User: The target is a DUF4286 domain-containing protein from a Flavobacteriaceae bacterium.

Target sequence: MIIYNITAVVEPSQLNSWQAFTSSFLKGLMKTNFFTAVKYCKIYTPSNEAPSFSIQCTTSSQERLLSFLEEHAQDFDQMVAEAFGDQVLLFKTTLEEIEHLSSS

Starting nanobody, numbered sequentially rather than by an antibody scheme: QVQLVESGGGLVQAGGSLRLSCAASGFTGDPHRMAWYRQAPGKEREWVAAIYILYDIIKYADSVKGRFTISRDNAKNTVYLQMNSLKPEDTAVYYCYVRRRDGYWGQGTQVTVSA

This is the structural model for those sequences.
């Protein structure tokens, strides 16, 4: 299981606009049919640091993630640049789930 | 063969309105992004507006926010730019851009706004 993680660092003045943007953006990620799940999380940071968020997109394999990036990555980068310029900084990390333990 | 045909350009007085259309044909599959760009004489081509199809997200350049509206007709692969409250600085050749993986440009339509 592969998790494509996008960390967004958001200028406080853009926070309302960013939250409105993500509402539509997350739905669009699911509509691509490349991801089985999308999680949107707040990253707790010290009060003197800019708000930060994580968008975690789950897919079955690195091959499927690469196909998503080839077809859709330009849209993602362009949307954020057009909407926010340098007031939202994005950092992207690919994670492989090695083990998942849960209580049932 | 992909073809993009712009129409609706012309001469208009400041404060007036124009509606640009761009009909896309020969495109395999649905586009991901449909956009308008413009280029004034002696300047670089600049982005004006975009629609991101799967996301239902619309964005505008700051210089046109509140005056221009981008829209599309899903059934006809046509994108529109409604331009209101036009200013002389909006004078440019306007280009349609449509992309799925590869992007394609129209040939442009002239918009001239007289003072």

All structures and outcomes here are computed predictions, with no binding measurements behind them.

The first step puts leucine in place of Arg100, a residue in the binder's CDR3 loop that forms a salt bridge with the target's Glu71. Does this hurt binding?

Reply: No, predicted binding is essentially unchanged, and the starting design remains the baseline. Leucine only grazes Glu71, while the binder's Arg99 gains a hydrogen bond to that glutamate's backbone, which may offset the lost salt bridge.

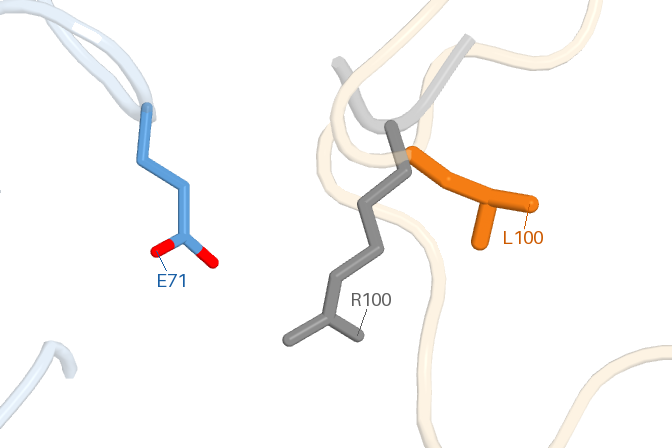
Leucine (new, orange) in place of Arg100 (old, gray), with the target's Glu71 in blue. Dashes in these pictures mark polar contacts in a single prediction; the text follows the consensus of the predictions, so the two can differ.

User: Next door, Arg99 lies against the target's Gln74, hydrogen-bonds to it and forms a salt bridge with Asp75. Does tyrosine in its place compromise binding relative to the baseline?

Reply: Yes, it is predicted to compromise binding severely, so Arg99 stays. The variant cannot be placed reliably on the target, leaving its contacts unknown. Losing the positive charge beside Asp75 is a plausible cause.

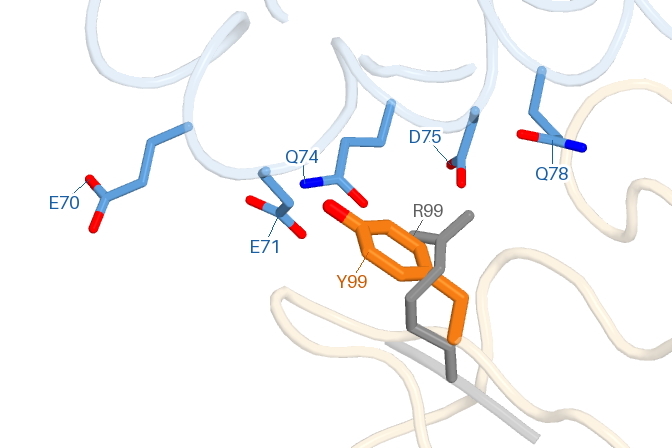
Tyrosine in place of Arg99, with the target's Glu71, Gln74 and Asp75.

User: In CDR2, Lys59 rests against the target's Ala83. Would tryptophan in its place be expected to raise or lower binding?

Reply: It is predicted to raise it, and this becomes the baseline. Trp59 meets the target's Phe21, plausibly a good partner for an aromatic ring. The binder's His32 also gains a hydrogen bond to the target's Asp75, and its Tyr55 to His72, while its Arg33 loses one to Gln78, so the benefit may not be purely local.

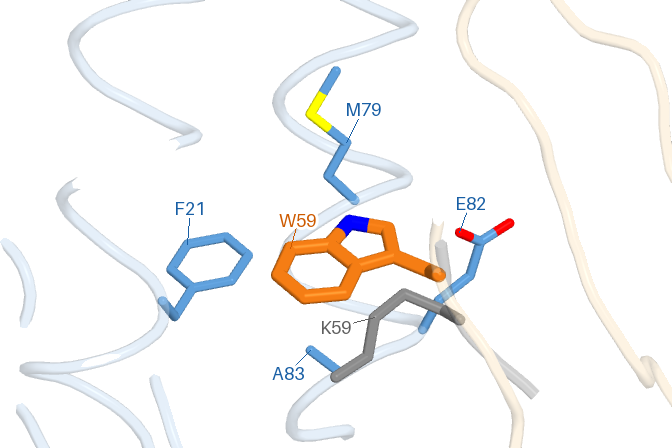
Tryptophan in place of Lys59, with the target's Phe21, Met79, Glu82 and Ala83.

User: Tyr55 in CDR2 now touches the target's Gly28, Thr32, Phe76 and Met79 and hydrogen-bonds to His72 and Asp75. Would threonine in its place hurt how the binder sticks?

Reply: Yes, it's predicted to hurt badly, and Tyr55 is kept. No trustworthy bound arrangement emerges. Threonine has a hydroxyl too, but is probably too short to reach the same partners.

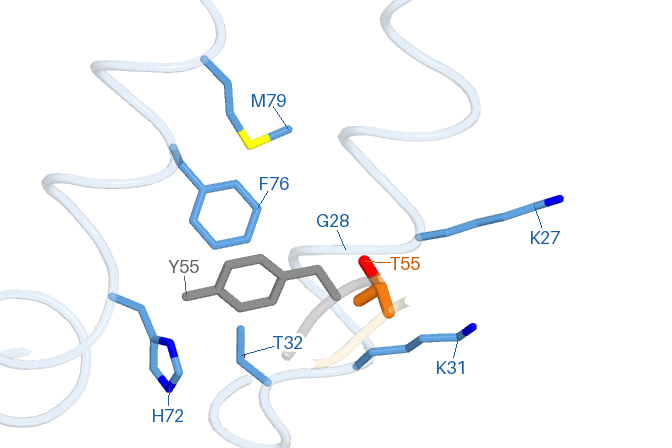
Threonine in place of Tyr55, with the target's Gly28, Thr32, His72 and Met79.

User: Its neighbor Leu54 only brushes the target's Lys31 and His72. Is phenylalanine in place of Leu54 a gain, a loss or neutral for binding?

Reply: Neutral in the prediction, so the baseline keeps leucine. Phenylalanine makes only glancing contact with Lys31, suggesting that the larger ring finds little extra surface to cover.

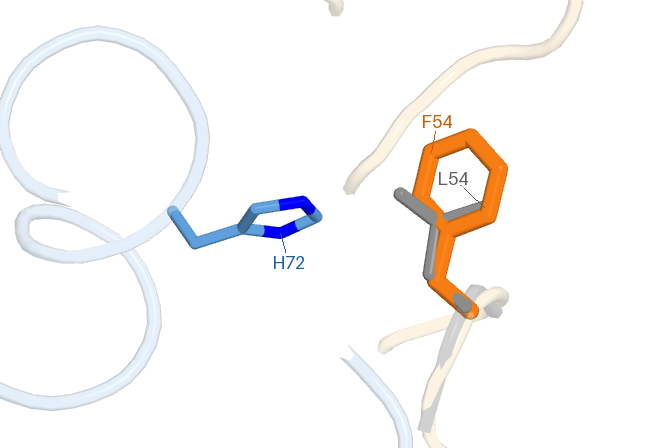
Phenylalanine in place of Leu54, with the target's His72.

User: Back to Tyr55, with its hydrogen bonds to the target's His72 and Asp75. With asparagine in its place, is predicted binding stronger or weaker?

Reply: Weaker, as modelled, and the mutation is dropped. Asn55 hydrogen-bonds to the backbone of the target's Ser24 and touches Gly28 and Met79, but no longer reaches His72 or Asp75. The binder's Asp56 also loses its salt bridge to Lys31. The new bond apparently cannot make up for these losses.

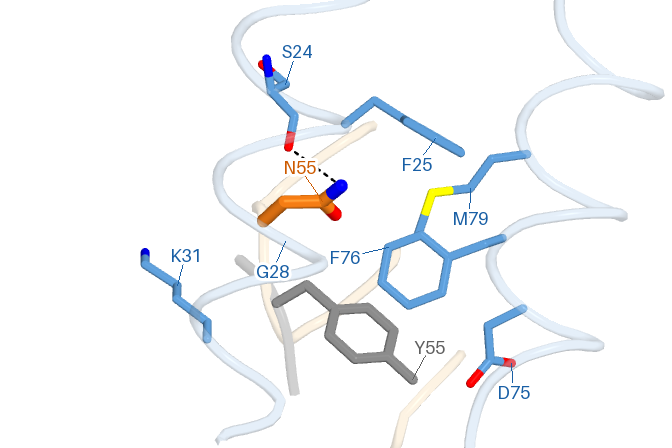
Asparagine in place of Tyr55, with the target's Ser24, Gly28 and Met79.

User: The baseline still has that salt bridge from CDR2 to the target's Lys31. Does tyrosine in place of Asp56 hurt binding?

Reply: Yes, it hurts predicted binding, so Asp56 stays. Tyrosine lies against Lys31 but carries no charge, and that contact seems a poor substitute for the ion pair.

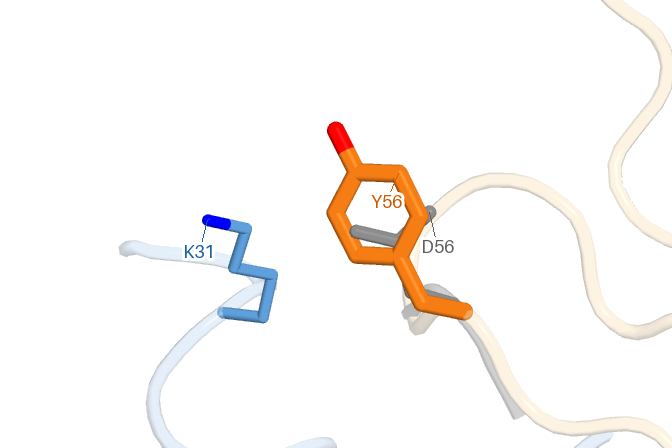
Tyrosine in place of Asp56, with the target's Lys31.

User: Ile57, also in CDR2, sits against the target's Ser24 and Met79. Does leucine in its place compromise binding?

Reply: No, it's a predicted improvement, and Leu57 joins Trp59 in the baseline. Leucine touches the same residues, while the binder's Trp59 gains contact with Ser24. Moving the side chain's branch farther from the backbone may give a better fit.

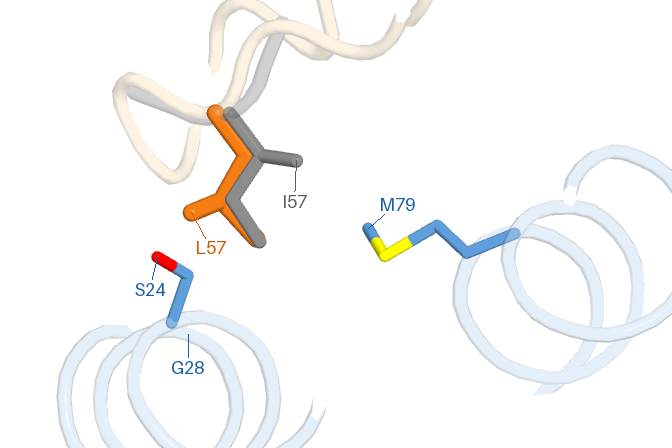
Leucine in place of Ile57, with the target's Ser24, Gly28 and Met79.

User: In this baseline, Tyr55 contacts the target's Thr32, Phe76 and Met79 and still hydrogen-bonds to His72 and Asp75. Would tryptophan in its place be expected to raise or lower binding?

Reply: It is predicted to lower it by a wide margin, so the baseline holds. Trp55 lies against the target's Phe25, Gly28 and Met79 without tyrosine's hydrogen bonds, and the binder's Trp59 loses touch with Ser24. The bulkier ring probably cannot sit where tyrosine does.

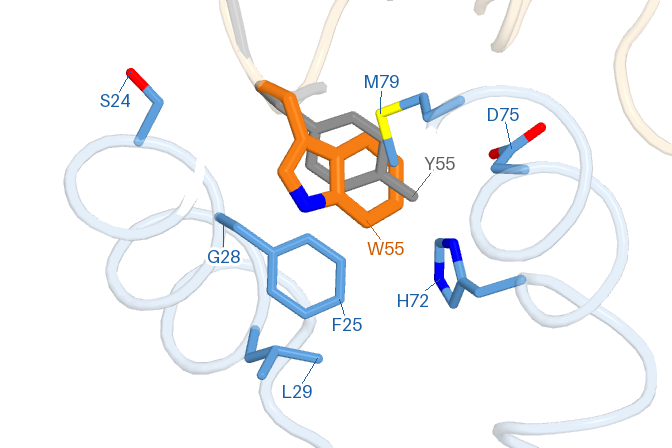
Tryptophan in place of Tyr55, with the old binder laid onto the new pose and the target's Phe25, Gly28, His72 and Met79 drawn.

User: Phenylalanine in place of Tyr55 keeps the ring that touches the target's Thr32 and Phe76 and removes the hydroxyl. Would that hurt how the binder sticks?

Reply: Yes, it's predicted to hurt, and tyrosine stays. Phe55 contacts the target's Phe25, Gly28, Leu29 and Met79, with no hydrogen bonds to His72 or Asp75. In this baseline, the hydroxyl appears to be part of what makes a ring worthwhile here.

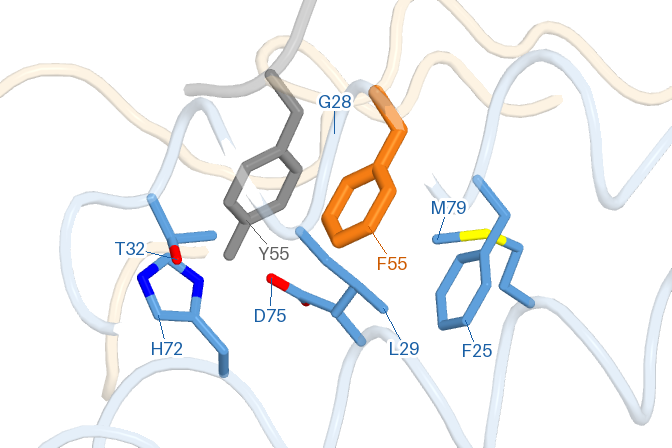
Phenylalanine in place of Tyr55, with the target's Phe25, Leu29, His72 and Asp75.

User: Tyr52 in CDR2 lies across the target's Asp75, Met79 and Glu82 and hydrogen-bonds to Glu82. Label lysine in its place as gain, loss or neutral.

Reply: A large predicted loss, so Tyr52 is retained. The variant has no dependable docked position. Although a positive charge might seem suited to those acidic residues, it probably cannot replace the ring's broad contact and well-placed hydroxyl.

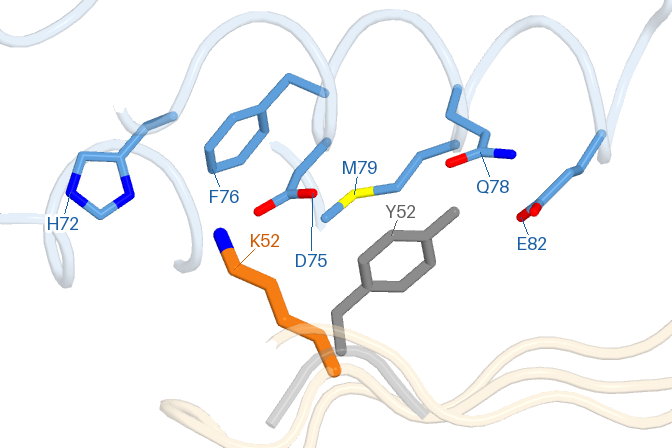
Lysine in place of Tyr52, with the variant laid onto the earlier design's pose beside the target's Asp75, Met79 and Glu82.

User: Ala50 in CDR2 scarcely reaches the target's Glu82. With tyrosine in its place, is modelled binding stronger or weaker?

Reply: Much weaker, by prediction, and alanine stays. Tyr50 presses against Glu82, which gains a hydrogen bond from the binder's Tyr37 but loses the one from Tyr52. The added bulk may disrupt a better arrangement around this glutamate.

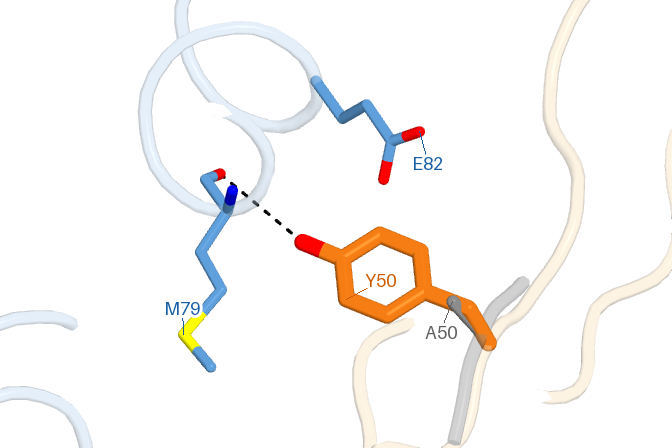
Tyrosine in place of Ala50, with the target's Met79 and Glu82.

User: Trp59 currently touches the target's Phe21, Ser24 and Met79. Does putting lysine back in its place, with Leu57 now present, hurt binding?

Reply: Yes, computed binding falls sharply, so the reversal is not kept. Lysine returns to the target's Ala83, and the hydrogen bonds from the binder's His32 to Asp75 and Tyr55 to His72 disappear, though others form. Lysine seems to offer little in exchange for the ring's contacts.

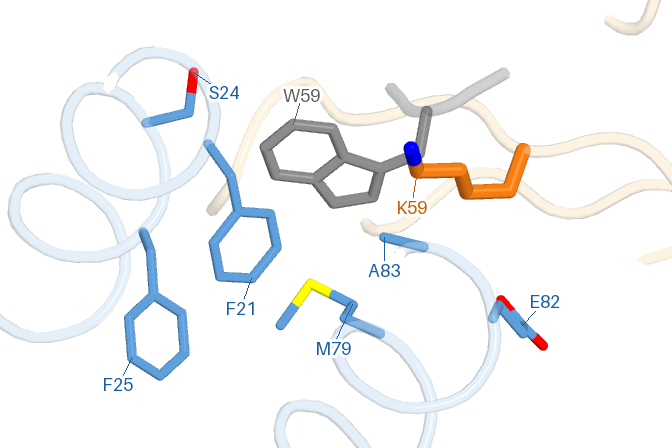
Lysine in place of Trp59, with the target's Phe21, Ser24, Met79 and Ala83.

User: Leu57 nestles against the target's Ser24 and Met79. Does methionine in its place compromise binding relative to the baseline?

Reply: Yes, it is expected to, and leucine remains. Methionine touches the same residues, so the contacts don't explain the difference. Its more flexible chain may cost more to hold still.

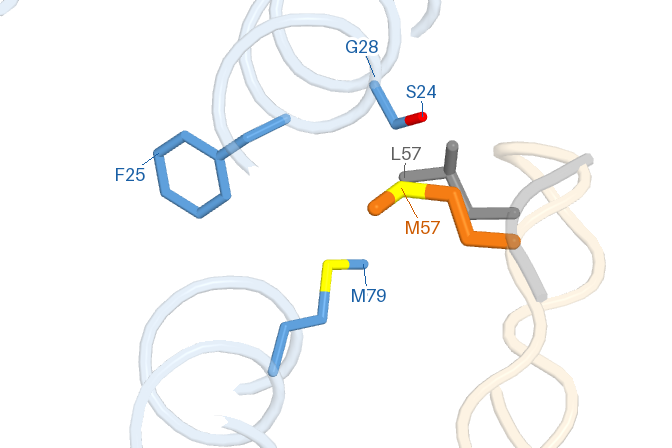
Methionine in place of Leu57, with the target's Ser24 and Met79.

User: Would threonine in place of Trp59, whose ring meets the target's Phe21, Ser24 and Met79, be expected to raise or lower binding?

Reply: Raise it, according to the prediction, and Thr59 enters the baseline alongside Leu57. Threonine touches the target's Glu82 and hydrogen-bonds to it, which neither lysine nor tryptophan does here, and that may explain the gain. Elsewhere, the binder's His32 switches its hydrogen bond from Asp75 to Glu71, and Tyr55 loses its contact with the target's Thr32 and its hydrogen bond to His72.

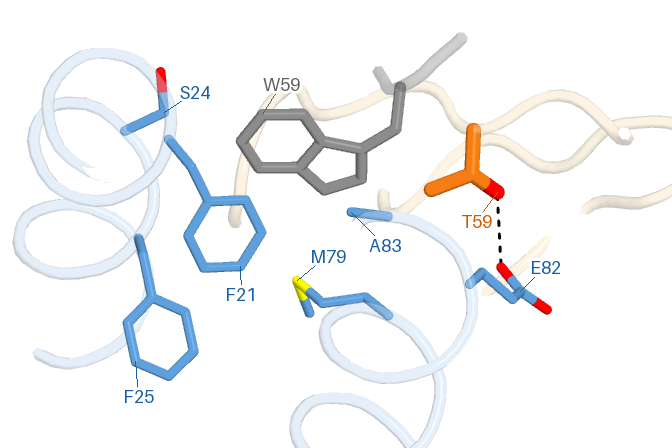
Threonine in place of Trp59, with the target's Phe21, Met79 and Glu82.

User: Tyr55 now rests against the target's Phe25, Gly28, Leu29 and Met79. Would alanine in its place hurt how the binder sticks?

Reply: No, it is actually predicted to help, and the mutation is kept. Ala55 retains contact with Met79. The binder's Leu54 gains contact with the target's Lys31, and Leu57 with Met79, although Asp56 loses its salt bridge. With tyrosine's hydrogen bonds already gone, removing the ring may let the neighboring leucines settle closer. The other mutations at 55 all have Trp59 beside them, so alanine's benefit may depend on Thr59.

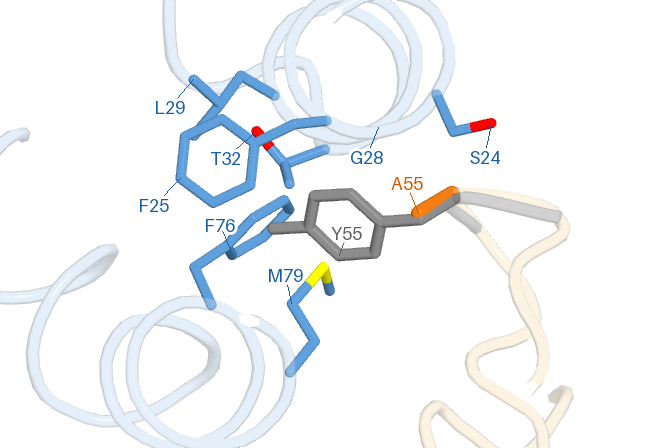
Alanine in place of Tyr55, with the target's Phe25, Gly28, Leu29 and Met79.

User: Which design comes out best overall, and what does this target want from a binder?

Reply: The best carries alanine in place of Tyr55, leucine in place of Ile57 and threonine in place of Lys59. It is predicted to bind far better than the starting nanobody, and its interface is modelled with confidence.

Final sequence: QVQLVESGGGLVQAGGSLRLSCAASGFTGDPHRMAWYRQAPGKEREWVAAIYILADLITYADSVKGRFTISRDNAKNTVYLQMNSLKPEDTAVYYCYVRRRDGYWGQGTQVTVSA

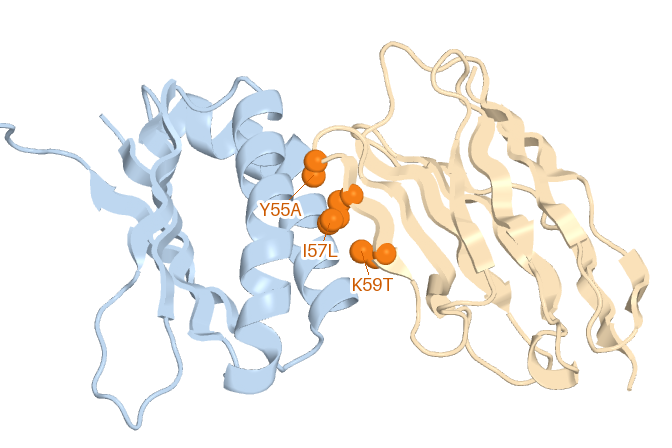
The whole final complex, with the target in pale blue, the binder in pale orange and the side chains that differ from the start as orange spheres.

The predictions favor a binder that covers the nonpolar patch around Met79 on the target's helices and supplies partners for the acidic residues nearby. The target's Glu82 is a focal point, taking hydrogen bonds from the binder's Tyr52 and Thr59, a salt bridge from Arg33 and contact from Trp47. Tyrosine at binder position 52 and arginine at 99, paired with the target's Asp75, both look important, though each is compared with only one alternative. The binder's His32 and Arg101 engage Glu71 and Glu70 but are untested, while Arg100 appears replaceable.

In CDR2, the predictions favor leucine at 57 over isoleucine or methionine, and a short hydrogen-bonding threonine at 59 over tryptophan, with lysine last. Position 55 seems to depend on its surroundings: with Trp59, a hydrogen-bonded tyrosine beats every replacement tried, but with Thr59 those bonds are absent and alanine does better.

They disfavor a bulky ring at 50, lysine at 52, tyrosine at 99, and tyrosine at 56 while the aspartate there pairs with the target's Lys31. A larger ring at 54 brings no predicted benefit. They also favor revisiting a position once a nearby mutation has changed what it touches.